Researcher: The target is a C_GCAxxG_C_C family protein from Euryarchaeota: MGNRAKEAVSRFMQGYNCAQAVSSVFADDAGVPEEVILRAATGFGGGVGHTGGACGTVSGAVLAIGLLFGSTGPGEKEAKDLTYDLTREFVARFVRKNGTVSCTELLGCDISTGEGLARAREQNLTRTLCPRYVEDAVEILEEVLTSVTSGQSTMR

The starting design is a 94-residue minibinder: SPQARKNKKILEIYGEFAAHLREKYGKESPELVGAMEANLARAAEAKNQKQFKKRYNAFMLAFIEVYMKYYDAIASDPASLAVMNKNFNRLDDQ

Co-folded model of the target and the binder:
């Protein structure tokens, strides 16, 4: 496990949500104060605020991609297109490894209901299942970022 | 102080985690488990909150190295899951 993934998993286990854990370990690369990233990422935890939507590790990675490459206004087509391409590549790799981006499906538990959320807490599903997803998201994003700096040589 | 008591309780709970991991994996990964236990002991010897936070973070990184190496084995072992669930619940009470 690489140092960035280890730091992200450590943050997650210490109480940051998965979106915060994944996005914040890229703060130095993005040149953004960590506090800003942590605040922006907060609502993506619990599959978008416990609605069971996208896994926070995925949304955290997408937030990091945007902070690194994103556009700041209309007409910046190159930045927007690159950001979309990197996002699609990240999601494709995450789905290939984990089967889905859905928090509900990844946990095997519908946390958008009171019963499902209570079950997830009683069985510690986030602490037993999500560390792998945090590690995967950071490692996949690092691979995607490496392909940008070395030039993408093939389509997969 | 209330913070010192909380720090001590957190390290006690992780001490139970560490003992379980050493019993299960100490022969297979003596260096990783040894580093985990050494960092736990260093955190317990911290003399102020600043030193505790630094040493506790070092412990957490060493703990994560062991936990994630054996993640699949732990997830498939009911005894390990029971130790994890007990201690995660105790950490939440802090």
């Amino acid at each position: 496990m690489g140092n960035r993934a280890k730091e992200a998993v450590s943050r997650f286990m210490q109480g940051y949500n998965c979106a915060q854990a994944v996005s914040s370990v890229f703060a130095d690369d993005a040149g953004v104060p960590e506090e800003v990233i942590l605040r922006a990422a907060t609502g993506f935890g619990g599959g978008v605020g416990h609605t069971g939507g996208a896994c926070g590790t995925v949304s955290g990675a997408v937030l990091a991609i945007g902070l690194l490459f994103g556009s700041t206004g209309p007409g910046e087509k190159e930045a927007k297109d690159l950001t979309y391409d990197l996002t699609r590549e990240f999601v494709a790799r995450f789905v290939r490894k984990n089967g889905t981006v859905s928090c509900t499906e990844l946990l095997g538990c519908d946390i958008s209901t009171g019963e499902g959320l209570a079950r997830a807490r009683e069985q510690n599903l986030t602490r037993t299942l999500c560390p792998r997803y945090v590690e995967d998201a950071v490692e996949i994003l690092e691979e995607v970022l490496t392909s940008v700096t070395s030039g993408q040589s093939t389509m997969r | 102080s209330p913070q010192a008591r909380k720090n001590k309780k957190i390290l006690e709970i992780y001490g139970e985690f560490a003992a379980h991991l050493r019993e299960k994996y100490g022969k297979e990964s003596p260096e990783l488990v040894g580093a985990m236990e050494a960092n736990l002991a260093r955190a317990a010897e911290a003399k102020n909150q600043k030193q505790f936070k630094k040493r506790y973070n070092a412990f957490m990184l060493a703990f994560i190295e062991v936990y994630m190496k054996y993640y699949d084995a732990i997830a498939s072992d009911p005894a390990s899951l029971a130790v994890m669930n007990k201690n995660f619940n105790r950490l939440d009470d802090q």

Where do they meet?

Modeller: Binder helices 3 and 4 cover two stretches of the target, one including Lys6, Val9, Ser10, Met13 and Gln14, the other running from Asn124 to Arg132. All structures and outcomes here are model predictions, untested by experiment. Each candidate is built on the best design so far, the reference, and compared with it.

Researcher: Binder Met60 rests against target Gln14. What does methionine 60 to asparagine do?

Modeller: It underperforms badly in silico. Asn60 still touches Gln14, so the contacts alone don't explain the drop, though a longer, nonpolar side chain may suit this spot.

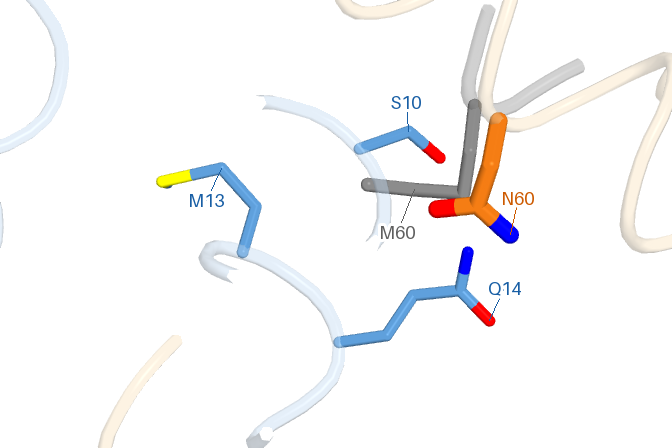
Binder methionine 60 to asparagine, with the old side chain gray, the new one orange, and target Ser10, Met13 and Gln14 blue. The close-ups each come from a single predicted structure, whose polar contacts are dashed; a bond that most other predictions lack is treated as absent in the text.

Researcher: What about methionine 60 to aspartate with glutamate 65 to aspartate? Binder Met60 meets target Gln14, and Glu65 forms a salt bridge with target Lys6.

Modeller: That candidate is far inferior by the score. Asp60 hydrogen-bonds to target Ser10 and Gln14, Asp65 keeps the bridge, and binder Ile64 loses target Met13. Partly burying a charge at 60 may cost more than the bonds repay, but this pair cannot separate the two substitutions.

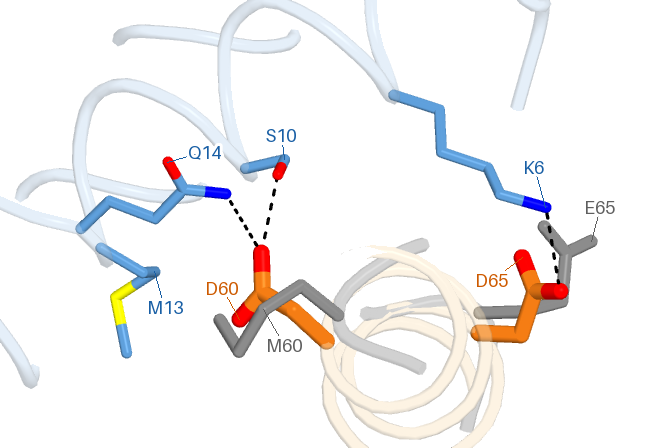
Binder methionine 60 to aspartate and glutamate 65 to aspartate, with target Lys6, Ser10, Met13 and Gln14.

Researcher: Binder Met84 touches target Thr128. How does methionine 84 to phenylalanine fare?

Modeller: It is about level with the reference. Phe84 has no lasting target contact, suggesting that the methionine's contribution is small.

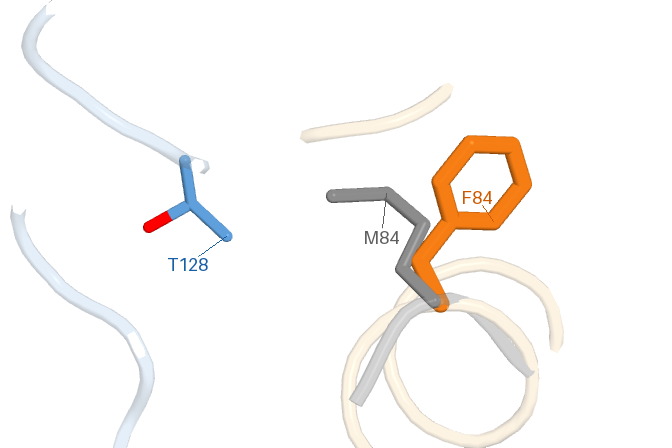
Binder methionine 84 to phenylalanine, with target Thr128.

Researcher: And leucine 61 to valine, where the binder's leucine lies against target Lys6?

Modeller: This underperforms in silico. Val61 only grazes target Glu7 and Ser10, and is probably too short to reach the hydrocarbon stem of Lys6.

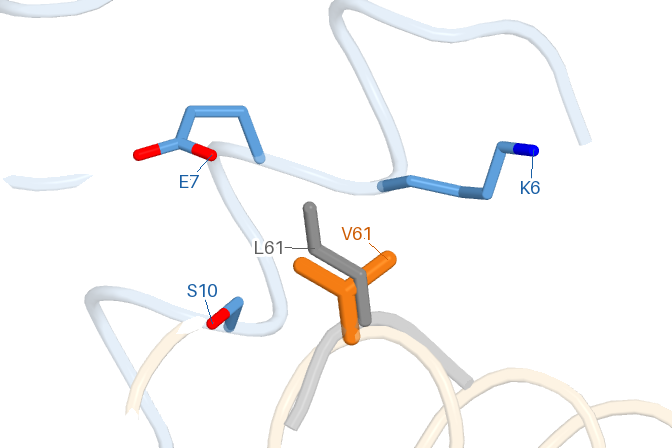
Binder leucine 61 to valine, with target Lys6, Glu7 and Ser10.

Researcher: Binder Asn85 hydrogen-bonds to target Asn124. What follows from asparagine 85 to valine?

Modeller: The candidate is far superior by the score and becomes the reference. Val85 sits against target Gln123, binder Leu81 and Phe88 gain contact with target Thr128, and binder Glu65 now also leans on target Lys6. Helix 4 seems to gain more from close packing than from a hydrogen bond for which water competes.

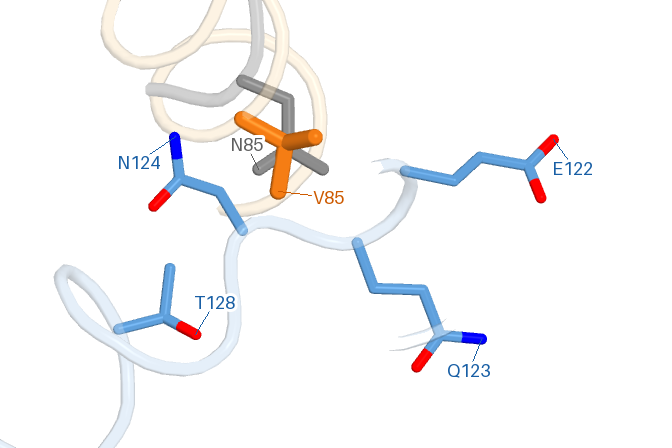
Binder asparagine 85 to valine, with target Glu122, Gln123, Asn124 and Thr128.

Researcher: Binder Tyr71 hydrogen-bonds to the target backbone at Thr128 and Leu129, and touches Thr128, Pro131 and Arg132. What about tyrosine 71 to phenylalanine?

Modeller: It outperforms the reference in silico and is carried forward. The bonds go with the hydroxyl, but the ring keeps its packing partners and adds target Leu129. It may settle better without a polar group to accommodate.

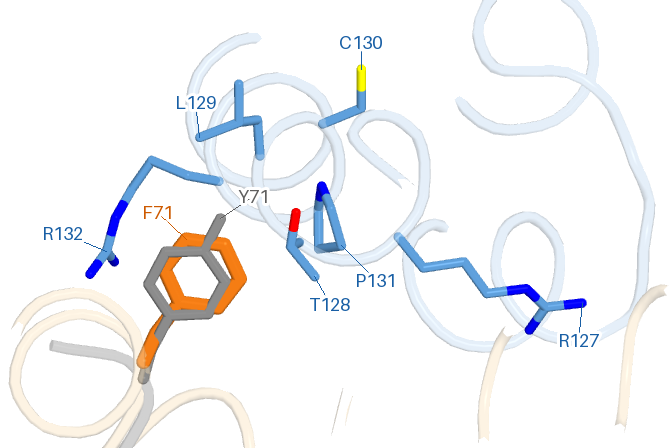
Binder tyrosine 71 to phenylalanine, with target Arg127 through Arg132.

Researcher: Take isoleucine 64 to tyrosine with phenylalanine 88 to leucine. Binder Ile64 contacts target Val9 and Ser10, while Phe88 spans target Met13, Asn124, Arg127 and Thr128.

Modeller: Together they underperform by a wide margin in silico. Tyr64 moves to target Met13, and Leu88 loses Thr128 while making a backbone hydrogen bond to Arg127. Binder Met68 gains target Glu135, but binder Tyr56 and Met60 lose target Gln14 and Met13, respectively. Crowding at 64, reduced coverage at 88, or both could be responsible.

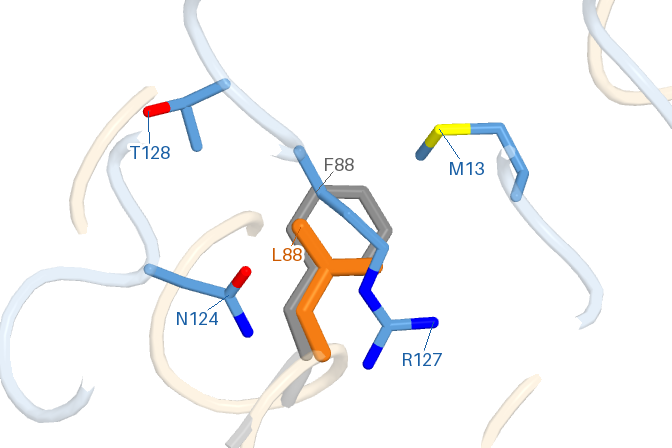
Binder phenylalanine 88 to leucine, with target Met13, Asn124, Arg127 and Thr128.

Researcher: How about phenylalanine 88 to glutamine with asparagine 89 to phenylalanine? Binder Phe88 links the two target stretches, and Asn89 hydrogen-bonds to target Asn124 and the backbone of Glu122.

Modeller: By the score, this is greatly inferior. Gln88 hydrogen-bonds to target Arg127 but loses the ring's packing, and Phe89 finds no stable partner. Binder Met84 gains target Arg127 and Thr128, while binder Asp92 loses its bond to Asn124 and its salt bridge to Arg127. The pair probably disrupts both a nonpolar contact and the neighbouring polar network.

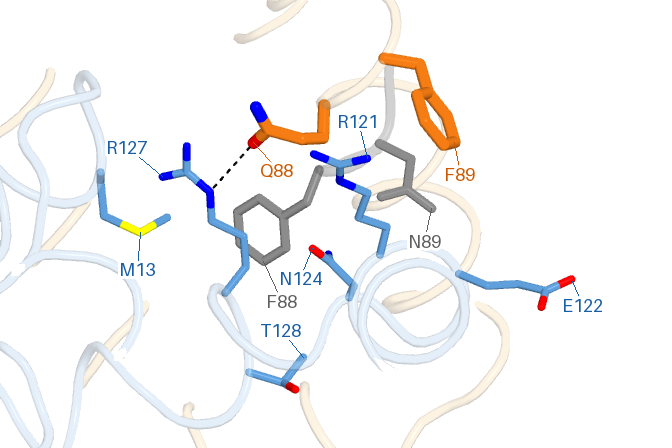
Binder phenylalanine 88 to glutamine and asparagine 89 to phenylalanine, with target Met13, Glu122, Asn124, Arg127 and Thr128.

Researcher: What does glutamate 65 to aspartate do alone? Binder Glu65 lies along target Lys6 and pairs with its charge.

Modeller: The result is essentially a tie, so the reference stays. Asp65 preserves both interactions, and binder Ile64 picks up target Met1. This points to Asp60 as the likelier problem in the earlier pair, although the background differs.

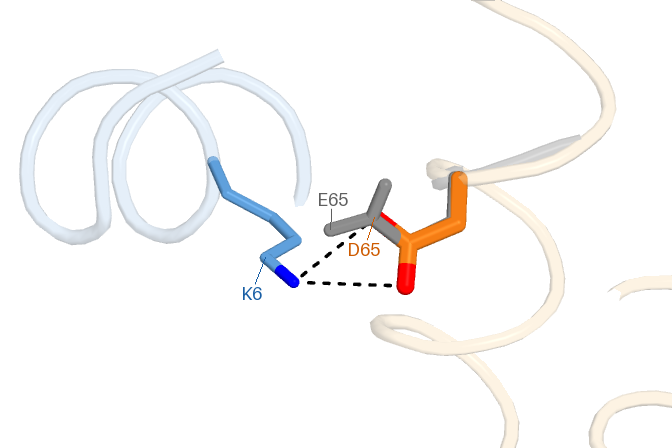
Binder glutamate 65 to aspartate, with target Lys6.

Researcher: Binder Tyr56 leans on target Gln14. What happens with tyrosine 56 to histidine?

Modeller: The score hardly moves. His56 only brushes Gln14, so close packing from this position appears dispensable.

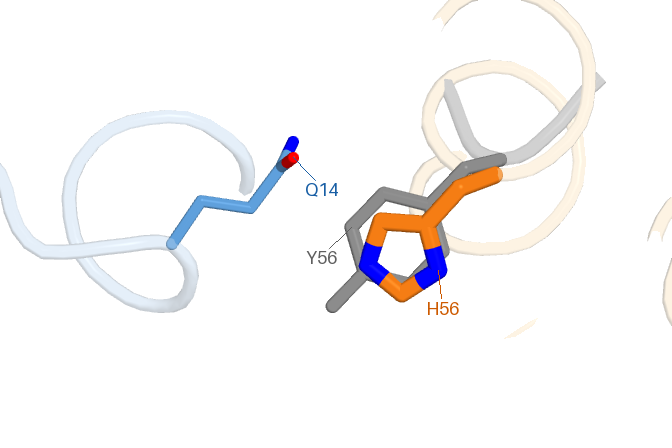
Binder tyrosine 56 to histidine, with target Gln14.

Researcher: And asparagine 57 to glutamine? Binder Asn57 hydrogen-bonds to target Gln14.

Modeller: It roughly matches the reference in silico. Gln57 keeps the bond, though binder Met60 loses target Met13. Either amide seems able to serve.

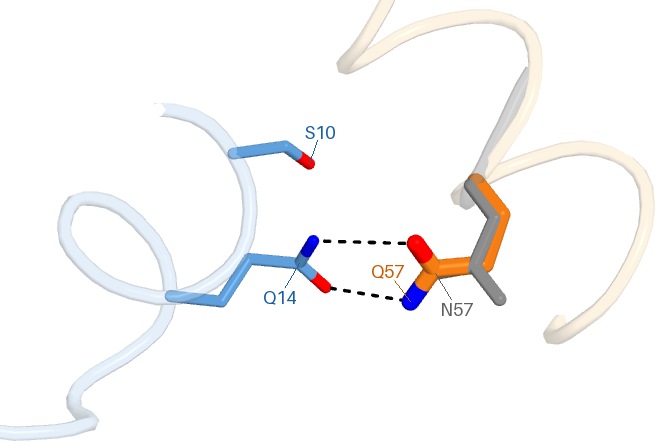
Binder asparagine 57 to glutamine, with target Ser10 and Gln14.

Researcher: Consider phenylalanine 17 to isoleucine with isoleucine 64 to valine. Binder Phe17, in helix 1, has no persistent target contact, and Ile64 touches target Val9 and Ser10.

Modeller: This candidate is superior by the score, and both substitutions enter the reference. Ile17 also stays off the target, while Val64 retains its partners and adds target Lys6. Binder Leu91 gains target Arg127, and binder Glu65 keeps only its salt bridge to Lys6. Valine may fit the target helix more closely, or Ile17 may adjust the binder's own packing; neither can be credited alone.

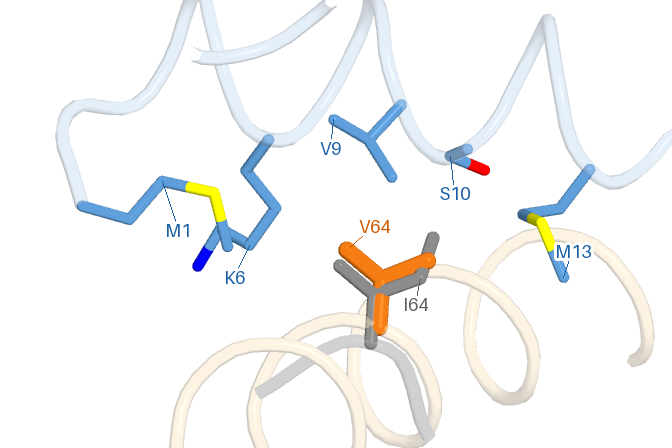
Binder isoleucine 64 to valine, with target Met1, Lys6, Val9, Ser10 and Met13.

Researcher: What of glutamate 28 to alanine with leucine 81 to aspartate? Binder Glu28, in helix 1, has no regular target partner, while Leu81 meets target Thr128.

Modeller: They leave the score about where it is. Ala28 remains off the interface, and Asp81 scarcely reaches Thr128, which suggests that the leucine's contact is peripheral.

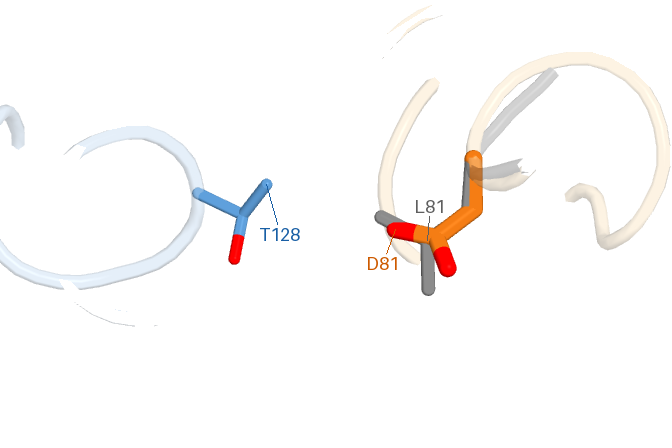
Binder leucine 81 to aspartate, with target Thr128.

Researcher: In the current reference, binder Glu65 forms a salt bridge with target Lys6. How does glutamate 65 to aspartate fare here?

Modeller: It comes out about even again. Asp65 holds the bridge and also rests against Lys6, so the acid's length seems to matter little.

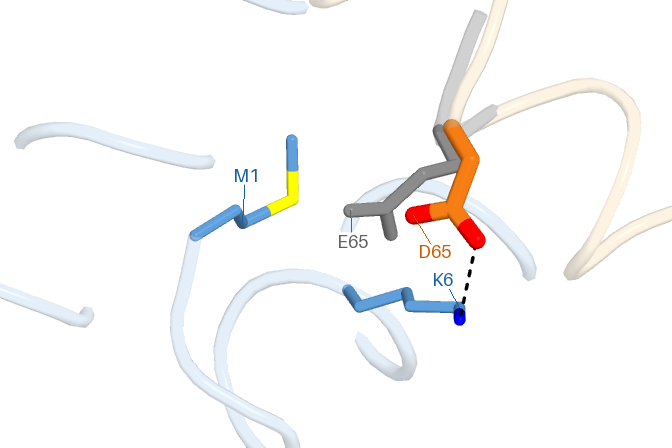
Binder glutamate 65 to aspartate, with target Met1 and Lys6.

Researcher: And leucine 81 to threonine, where the binder's leucine touches target Thr128?

Modeller: There is no appreciable change in silico. Thr81 makes no sustained target contact, further evidence that this position adds little.

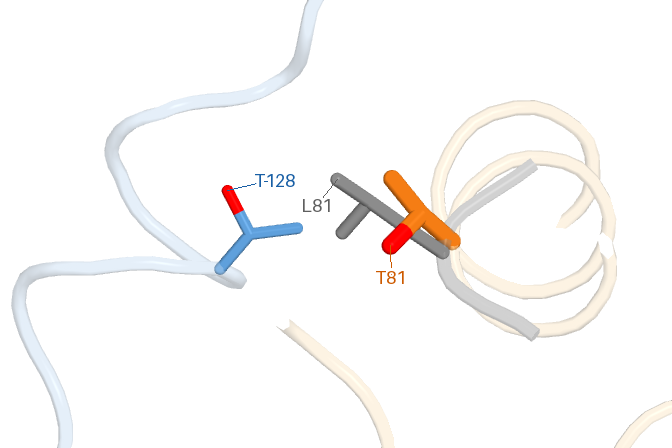
Binder leucine 81 to threonine, with target Thr128.

Researcher: What about glutamate 28 to alanine with leucine 32 to lysine? These sit in binder helices 1 and 2, and neither consistently touches the target.

Modeller: The candidate is on a par with the reference, which stands. Neither new residue engages the target, probably explaining the lack of effect.

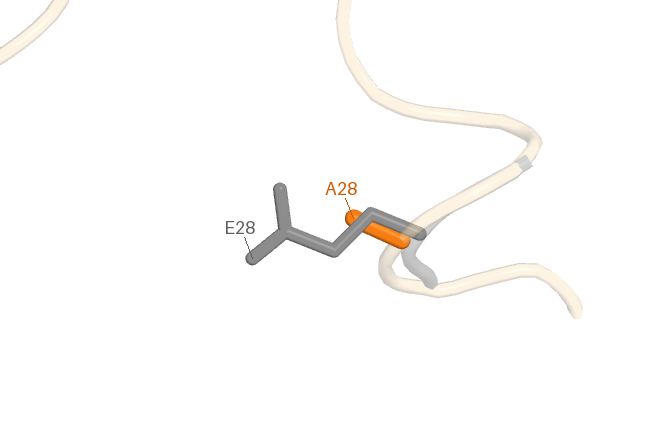
Binder glutamate 28 to alanine, with no target residue near enough to show.

Researcher: Which design is best overall?

Modeller: The one combining asparagine 85 to valine, tyrosine 71 to phenylalanine, phenylalanine 17 to isoleucine and isoleucine 64 to valine. It far outperforms the start in silico, and its interface is predicted with confidence. Its sequence is: SPQARKNKKILEIYGEIAAHLREKYGKESPELVGAMEANLARAAEAKNQKQFKKRYNAFMLAFVEVYMKYFDAIASDPASLAVMVKNFNRLDDQ

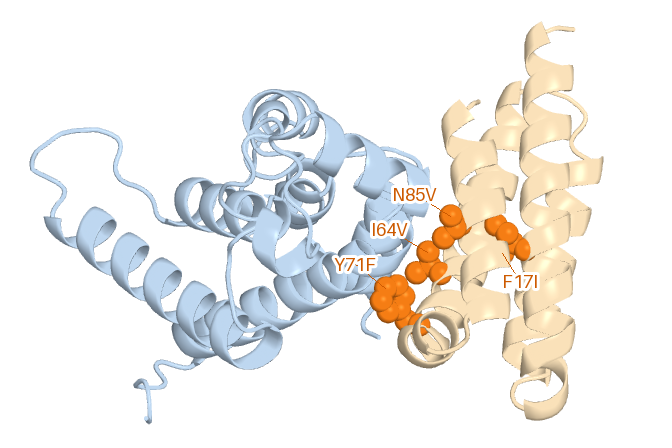
The whole final complex, with the target pale blue, the binder pale orange and side chains that differ from the start as orange spheres.

Researcher: What does this target want from a binder?

Modeller: The predictions favor nonpolar side chains along the target helix from Lys6 to Gln14: binder Met60, a leucine's reach at 61, and compact Val64, assessed only alongside Ile17. On the other stretch they favor binder Phe71 against target Thr128, Leu129, Pro131 and Arg132, and binder Val85 against target Gln123, with binder Phe88 joining the two stretches.

Around that packing, the best design keeps acids at binder positions 65, 72 and 92, facing target Lys6, Arg132 and Arg127, and amides at 57 and 89, facing target Gln14 and Asn124. Binder positions 28, 32, 56, 81 and 84 tolerate the substitutions tried. The predictions argue against short polar residues at 60, shortening 61 to valine, combining Tyr64 with Leu88, and combining Gln88 with Phe89.